The target is a DUF1450 domain-containing protein from Alicyclobacillus.

Target sequence: MNVDLEWCVKNAPTGVREAIERVRAERPGVTVRKYACVEQCGLCARGPFALVGGAVVAAERPECLAQRLLAAIDEATGGIGHSRLPST

Starting nanobody, numbered sequentially along the chain: EVQLVESGGRLVRTGGSLRLSCAASGFTSSDIAIGWFRQAPGKEREVVAAILWNIGYAWHADFVKGRFTISRDNAKNTVYLQMNSLKPEDTAVYYCAAAGLYIRRDPKYYDYWGQGTQVTVSS

In silico complex, binder last:
Amino acid sequence: MNVDLEWCVKNAPTGVREAIERVRAERPGVTVRKYACVEQCGLCARGPFALVGGAVVAAERPECLAQRLLAAIDEATGGIGHSRLPST
Amino acid sequence: EVQLVESGGRLVRTGGSLRLSCAASGFTSSDIAIGWFRQAPGKEREVVAAILWNIGYAWHADFVKGRFTISRDNAKNTVYLQMNSLKPEDTAVYYCAAAGLYIRRDPKYYDYWGQGTQVTVSS
């Protein structure tokens, strides 16, 4: 498993660490990296977020973020296509 | 069907400012990402900034750091790219694109694309 999960220390007040800990527990093969981070200057951080294989995954609450992170990890490691944008 | 229409590209002088607009319609889910990409002659299309529609979460590439700002206006179904301190290197066709769920940096993940709008920065 070669997927990186990346998160920013400055995002910690949103509760993102809870989501990261859930992902570590449920996907122990994932490499987790922590930024000290000002690399996202101009990013409007309104809630918890992390990166999975370079994709920005965000949610309003940490438990929602955890679910989205798990899904994104499975998509990246399974080779299954990404979520398709719905058509009207 | 999702439709994306860019506007606002024009000739501006180095150091100038410009705001691009992307009118988005036809999506049935707010769980989408809208991104701005650019392509200069002889170069590959590259991500500039992206925003998650439903929560307003914005991301910007490092090379536009502090100069460009992506934003959205839910009432108008429009995403903006405010471009300040423009440089000749910013000359490109700028595209608006849409993808499901996540902000993606790779253009292959974007299912819908606008026609593009030309930005030219003169020295």

Every structure here is a computed model of binder and target together, so the binding outcomes are predicted, not measured.

What does Y102M do in the binder's CDR3 loop?

Result: It is expected to reduce affinity, so the starting design remains the incumbent. Methionine replaces an aromatic ring with a flexible chain, but neither design docks reliably enough to explain the loss.

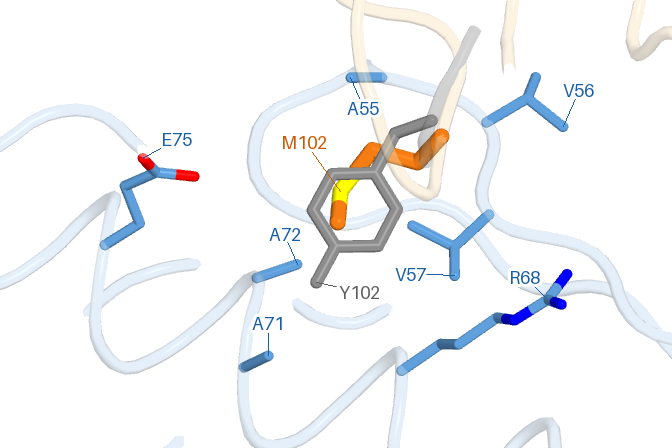
Y102M near target Val57 and Ala72, with the old side chain gray, the new one orange and target residues blue. In every panel, a dashed line is a polar contact in that particular model; the description keeps to bonds found in a majority of the models.

How does the CDR3 pair A99S and Y102I fare?

Result: This design scores below the incumbent. Its placement is also uncertain, so no contact accounts for the drop.

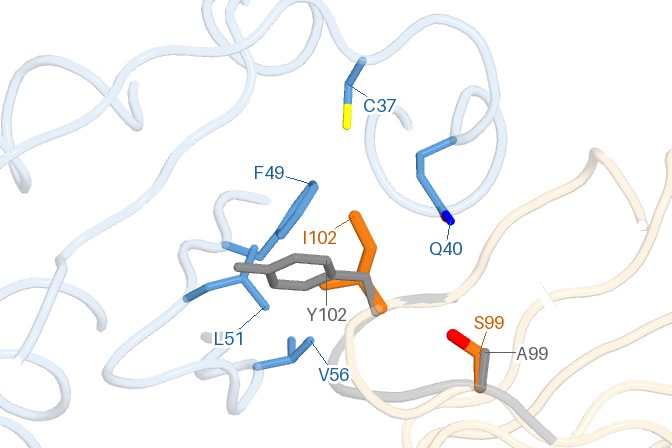
A99S and Y102I, with target Cys37, Gln40 and Phe49.

What happens when Y57F removes a hydroxyl from CDR2?

Result: It brings a large predicted gain and becomes the incumbent. The binder now settles into a defined position, with its Phe57 against target Phe49, Val56 and Ala58. This nonpolar patch probably accepts a bare ring more readily than a hydroxyl, which is costly to bury.

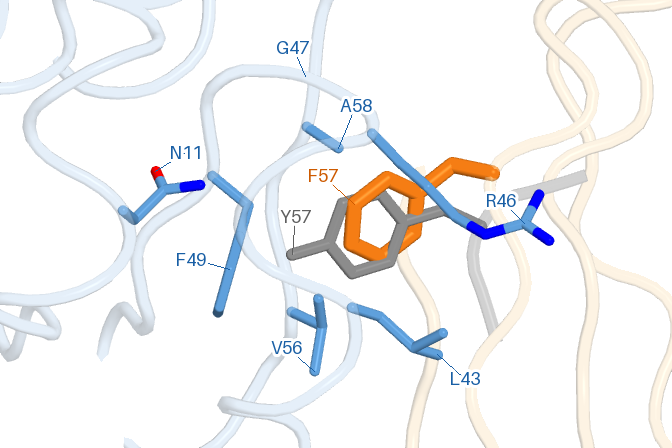
Y57F beside target Phe49, Val56 and Ala58.

What follows from W59A in CDR2 with Y112Q in CDR3?

Result: The design is expected to be a much weaker binder. In the incumbent, Trp59 rests on target Gln40 and Tyr112 on target Leu85. Without these rings no reliable complex emerges, though either mutation could be responsible.

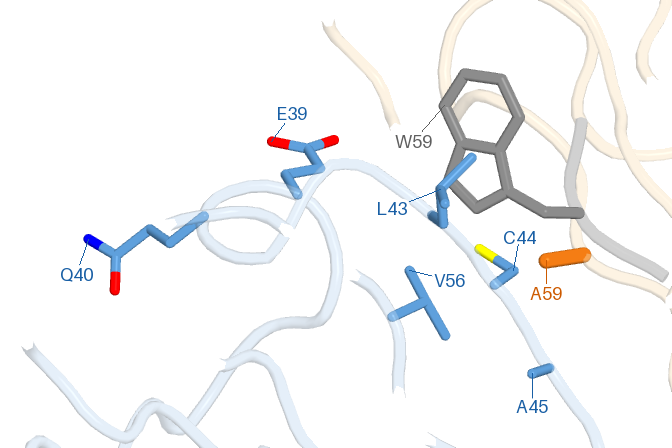
W59A near target Gln40 and Leu43.

How do A58P in CDR2 and D111Q in CDR3 affect the design?

Result: They are predicted to boost binding, and both are kept. Binder Ala58 only grazes target Leu43, whereas proline sits against Leu43 and Arg46. Binder Gln111 gives up aspartate's salt bridge to target Arg84, but still touches it, keeps the hydrogen bond to Leu85's backbone and adds packing on that leucine.

Elsewhere, binder Gly100 gains a backbone hydrogen bond with target Ser83, and its neighbors meet target His82 and Ser83. This closer CDR3 fit may outweigh losses such as binder Phe57's contact with target Val56.

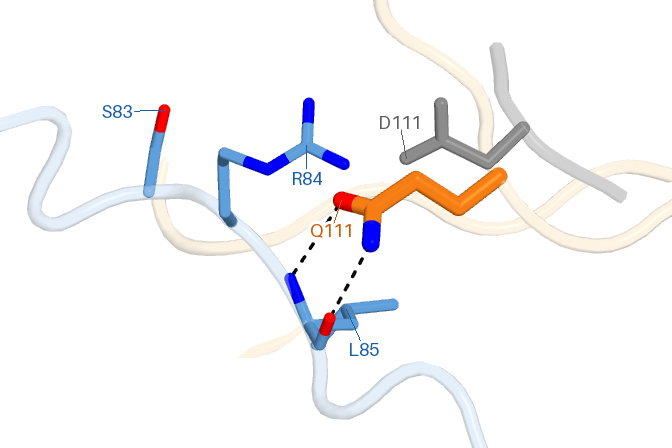
D111Q beside target Ser83, Arg84 and Leu85.

What if A99V enlarges one CDR3 side chain while L101A shrinks another?

Result: The pair is expected to enhance affinity and joins the incumbent. Binder Ala99 merely brushes target Leu85, while valine leans on Ser83. Binder Ala101 loses leucine's contact with target Ser83, retains His82 and hydrogen-bonds to Arg68 through its own backbone. Redistributing bulk may seat the loop better, but neither mutation is tested alone.

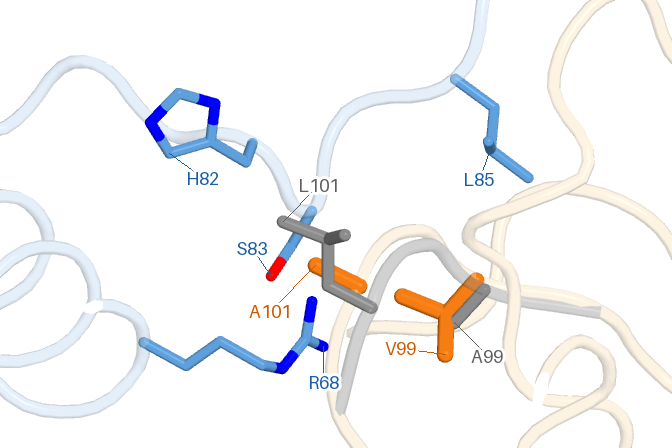
A99V and L101A among target Arg68, His82, Ser83 and Leu85.

What comes of F57I in CDR2 with I103M in CDR3?

Result: The predicted loss is large. The binder shifts, and its residue 57 leaves target Arg46, Phe49 and Ala58, touching Gln40 and Leu43. Binder Met103 meets target Ala55, losing isoleucine's packing and backbone hydrogen bond with Val56. Either original side chain may help fix the orientation.

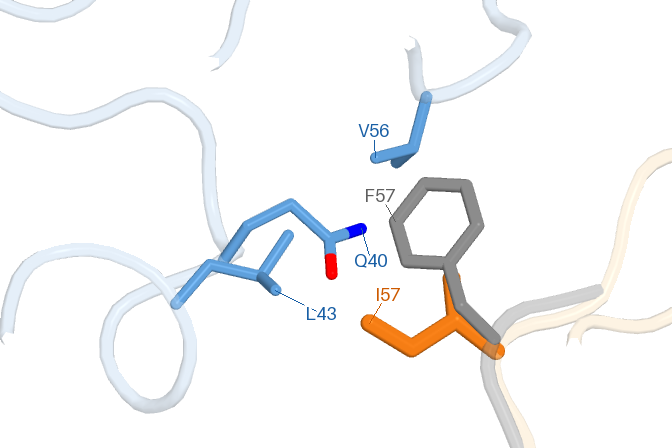
F57I with target Gln40, Leu43 and Val56, the two binders superimposed.

How does CDR3 respond to A98K and Y102V?

Result: This design scores far below the incumbent. Binder Ala98 lightly touches target Leu85, and lysine finds no lasting partner. Binder Tyr102 spans target Val57 and Ala72, but the shorter valine reaches only Val57. The binder's Val99 and Gly100 also release target Ser83, suggesting a wider disturbance of the loop.

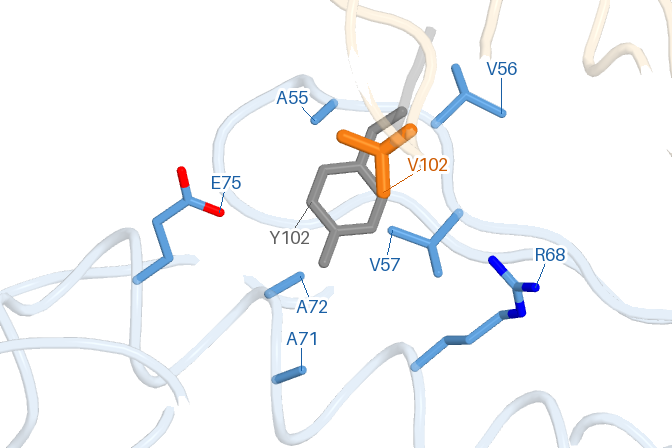
Y102V near target Val57 and Ala72.

What is the effect of L52D and F57I, both in CDR2?

Result: They are predicted to diminish binding sharply. Binder Leu52 and Phe57 both cover target Ala58 in the incumbent, and the variant has no dependable placement. Putting a charge on nonpolar surface while removing the nearby ring plausibly undoes this patch.

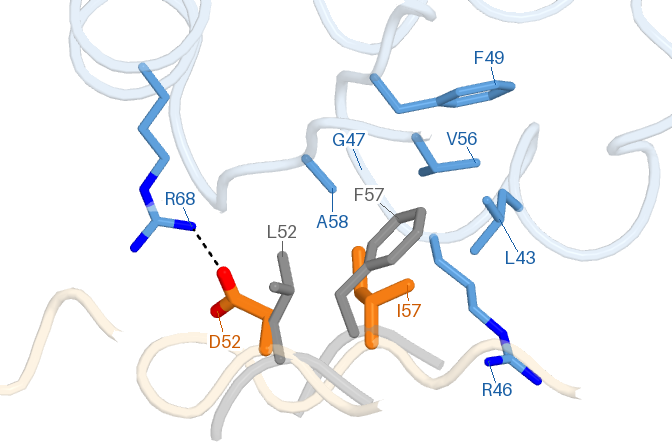
L52D and F57I around target Leu43, Arg46, Phe49 and Ala58.

What if P58A and Q111D restore two starting residues?

Result: A weaker binder is expected. Binder Ala58 only skims target Leu43 and Arg46, where proline packs against the arginine. Binder Asp111 recovers the salt bridge to target Arg84, yet binder residues 99 to 101 lose contacts with target His82 and Ser83. The charge pair apparently does not compensate.

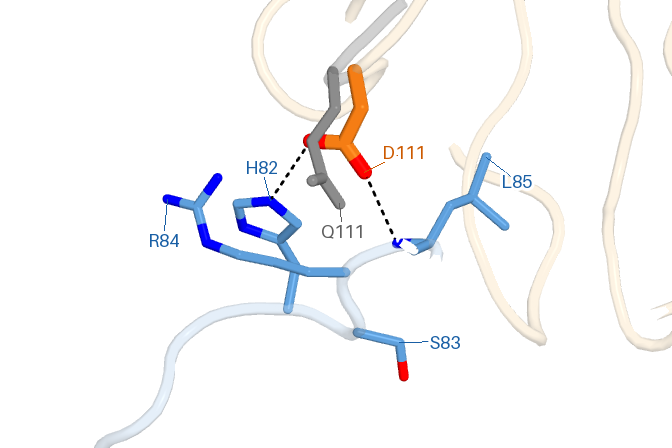
Q111D alongside target His82 through Leu85.

What does R104L alone do in CDR3?

Result: It is expected to reduce affinity greatly. Binder Arg104 lies on target Ala55, forms a salt bridge with Glu75 and hydrogen-bonds to Ser83. Leucine can make neither polar interaction, which may be why the model no longer finds a convincing complex.

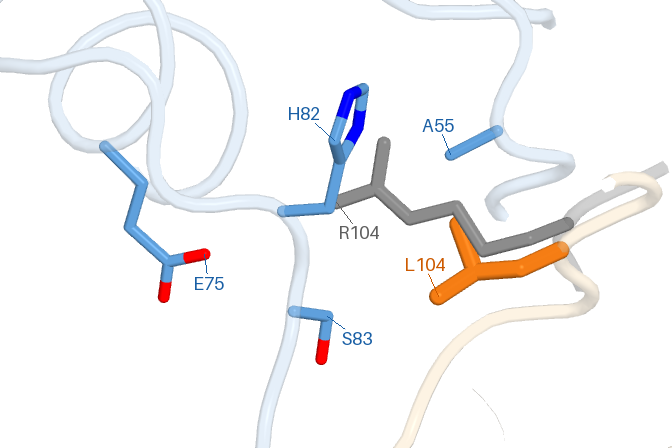
R104L with target Ala55, Glu75 and Ser83.

How does Y102V fare when paired with Q111D?

Result: The outcome is a large predicted loss. Binder Val102 touches target Ala55 and Val57 but misses Ala72. Binder Asp111 pairs with target Arg84, while residues 99 to 101 of the binder again lose their hold on target His82 and Ser83.

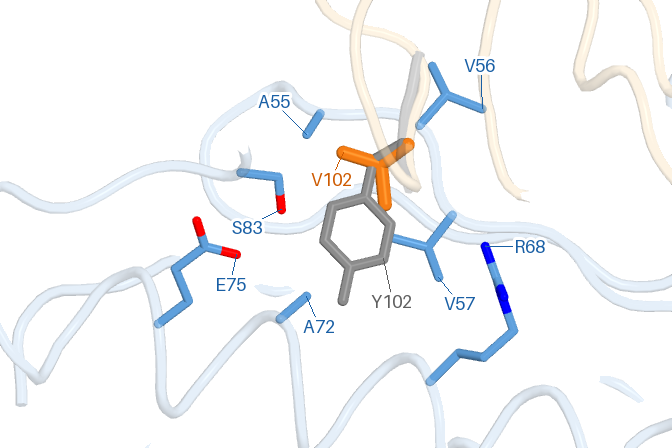
Y102V among target Ala55, Val57 and Ala72.

And what does Q111D do by itself?

Result: It scores below the incumbent. Here binder Asp111 hydrogen-bonds to target His82 and the Leu85 backbone, without a salt bridge or glutamine's packing. The same contacts of binder residues 99 to 101 disappear, so glutamine seems to support that stretch. The drop is milder than with Y102V added, suggesting that Tyr102 matters in its own right.

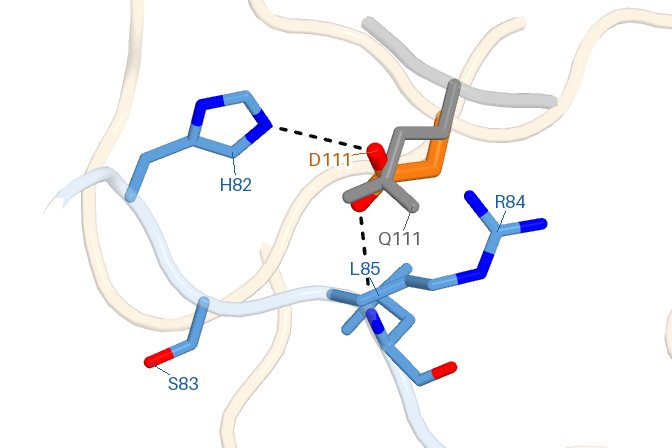
Q111D near target His82, Arg84 and Leu85.

What happens with D31Y in CDR1 and I55H in CDR2?

Result: Predicted binding falls steeply. The mutations remove binder Asp31's salt bridge to target Arg68 and put a polar ring where binder Ile55 lies along target Ala58, Ala59 and Glu60. The variant cannot be placed with confidence, and the two effects cannot be separated.

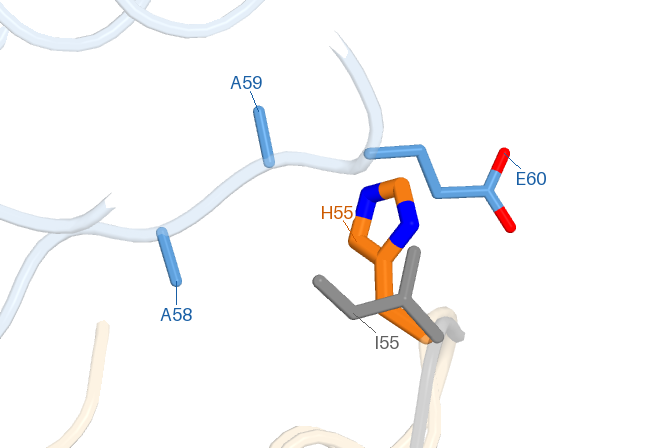
I55H overlaid beside target Ala58, Ala59 and Glu60.

Where do Y102L and R104S leave the design?

Result: It is expected to be a far weaker binder. Leucine lacks the ring that spans target Val57 and Ala72, serine cannot form a salt bridge with target Glu75, and no clear docking remains. Losing arginine might suffice, given R104L.

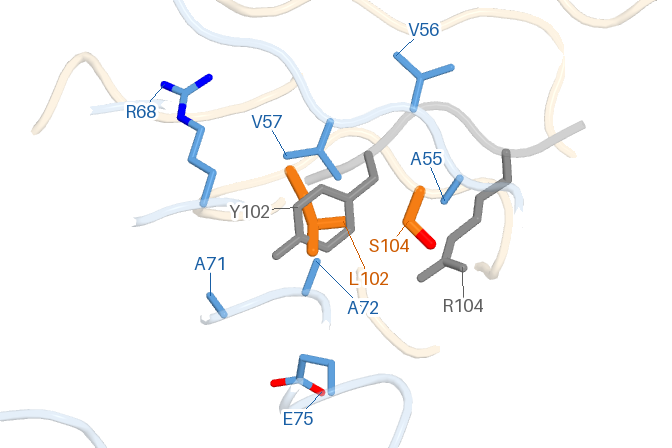
Y102L and R104S facing target Val57, Ala72 and Glu75.

What does Q111W do by placing a large ring in CDR3?

Result: It is predicted to diminish binding. Binder Trp111 contacts and hydrogen-bonds to target Ser83, in place of glutamine's hold on Arg84 and Leu85. The binder loses the Gly100 bond to Ser83, the Ala101 contact with His82 and the Arg104 bridge to Glu75, perhaps because the ring crowds the loop.

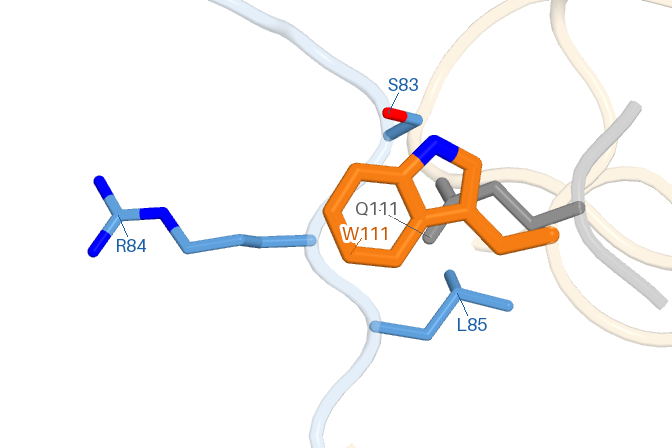
Q111W beside target Ser83, Arg84 and Leu85.

The best design overall carries Y57F, A58P, A99V, L101A and D111Q: EVQLVESGGRLVRTGGSLRLSCAASGFTSSDIAIGWFRQAPGKEREVVAAILWNIGFPWHADFVKGRFTISRDNAKNTVYLQMNSLKPEDTAVYYCAAVGAYIRRDPKYYQYWGQGTQVTVSS

It is expected to be a much stronger binder than the start, though confidence in its modeled interface is only moderate.

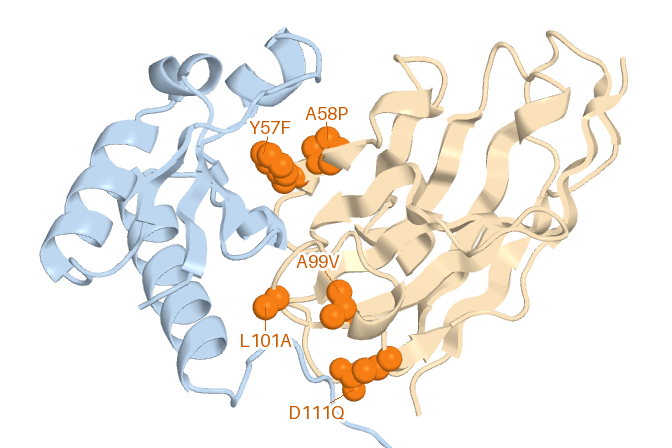
The final complex, with the target pale blue, the binder pale orange and the mutated side chains as orange spheres.

Against this target, the predictions favor a nonpolar CDR2. Binder Phe57, the only gain traced to a single mutation, fits among target Leu43, Arg46, Phe49 and Ala58. Leu52, Ile55 and Pro58 extend that binder surface, although they are changed only in pairs.

In CDR3, they favor a long positive side chain at 104 for target Glu75, tyrosine at 102 across target Val57 and Ala72, and neutral glutamine at 111 beside target Arg84 and Leu85. The compact binder pair Val99 and Ala101 suits target Ser83 and His82. Also worth preserving are the backbone bonds from binder Gly100 and Ile103 to target Ser83 and Val56, and binder Asp31's pairing with target Arg68.

The predictions disfavor tyrosine at binder position 57, leucine at 104, and aspartate or tryptophan at 111. On evidence from paired mutations only, they also argue against isoleucine at 57, a negative charge at 52 and removing the rings at 59 and 112.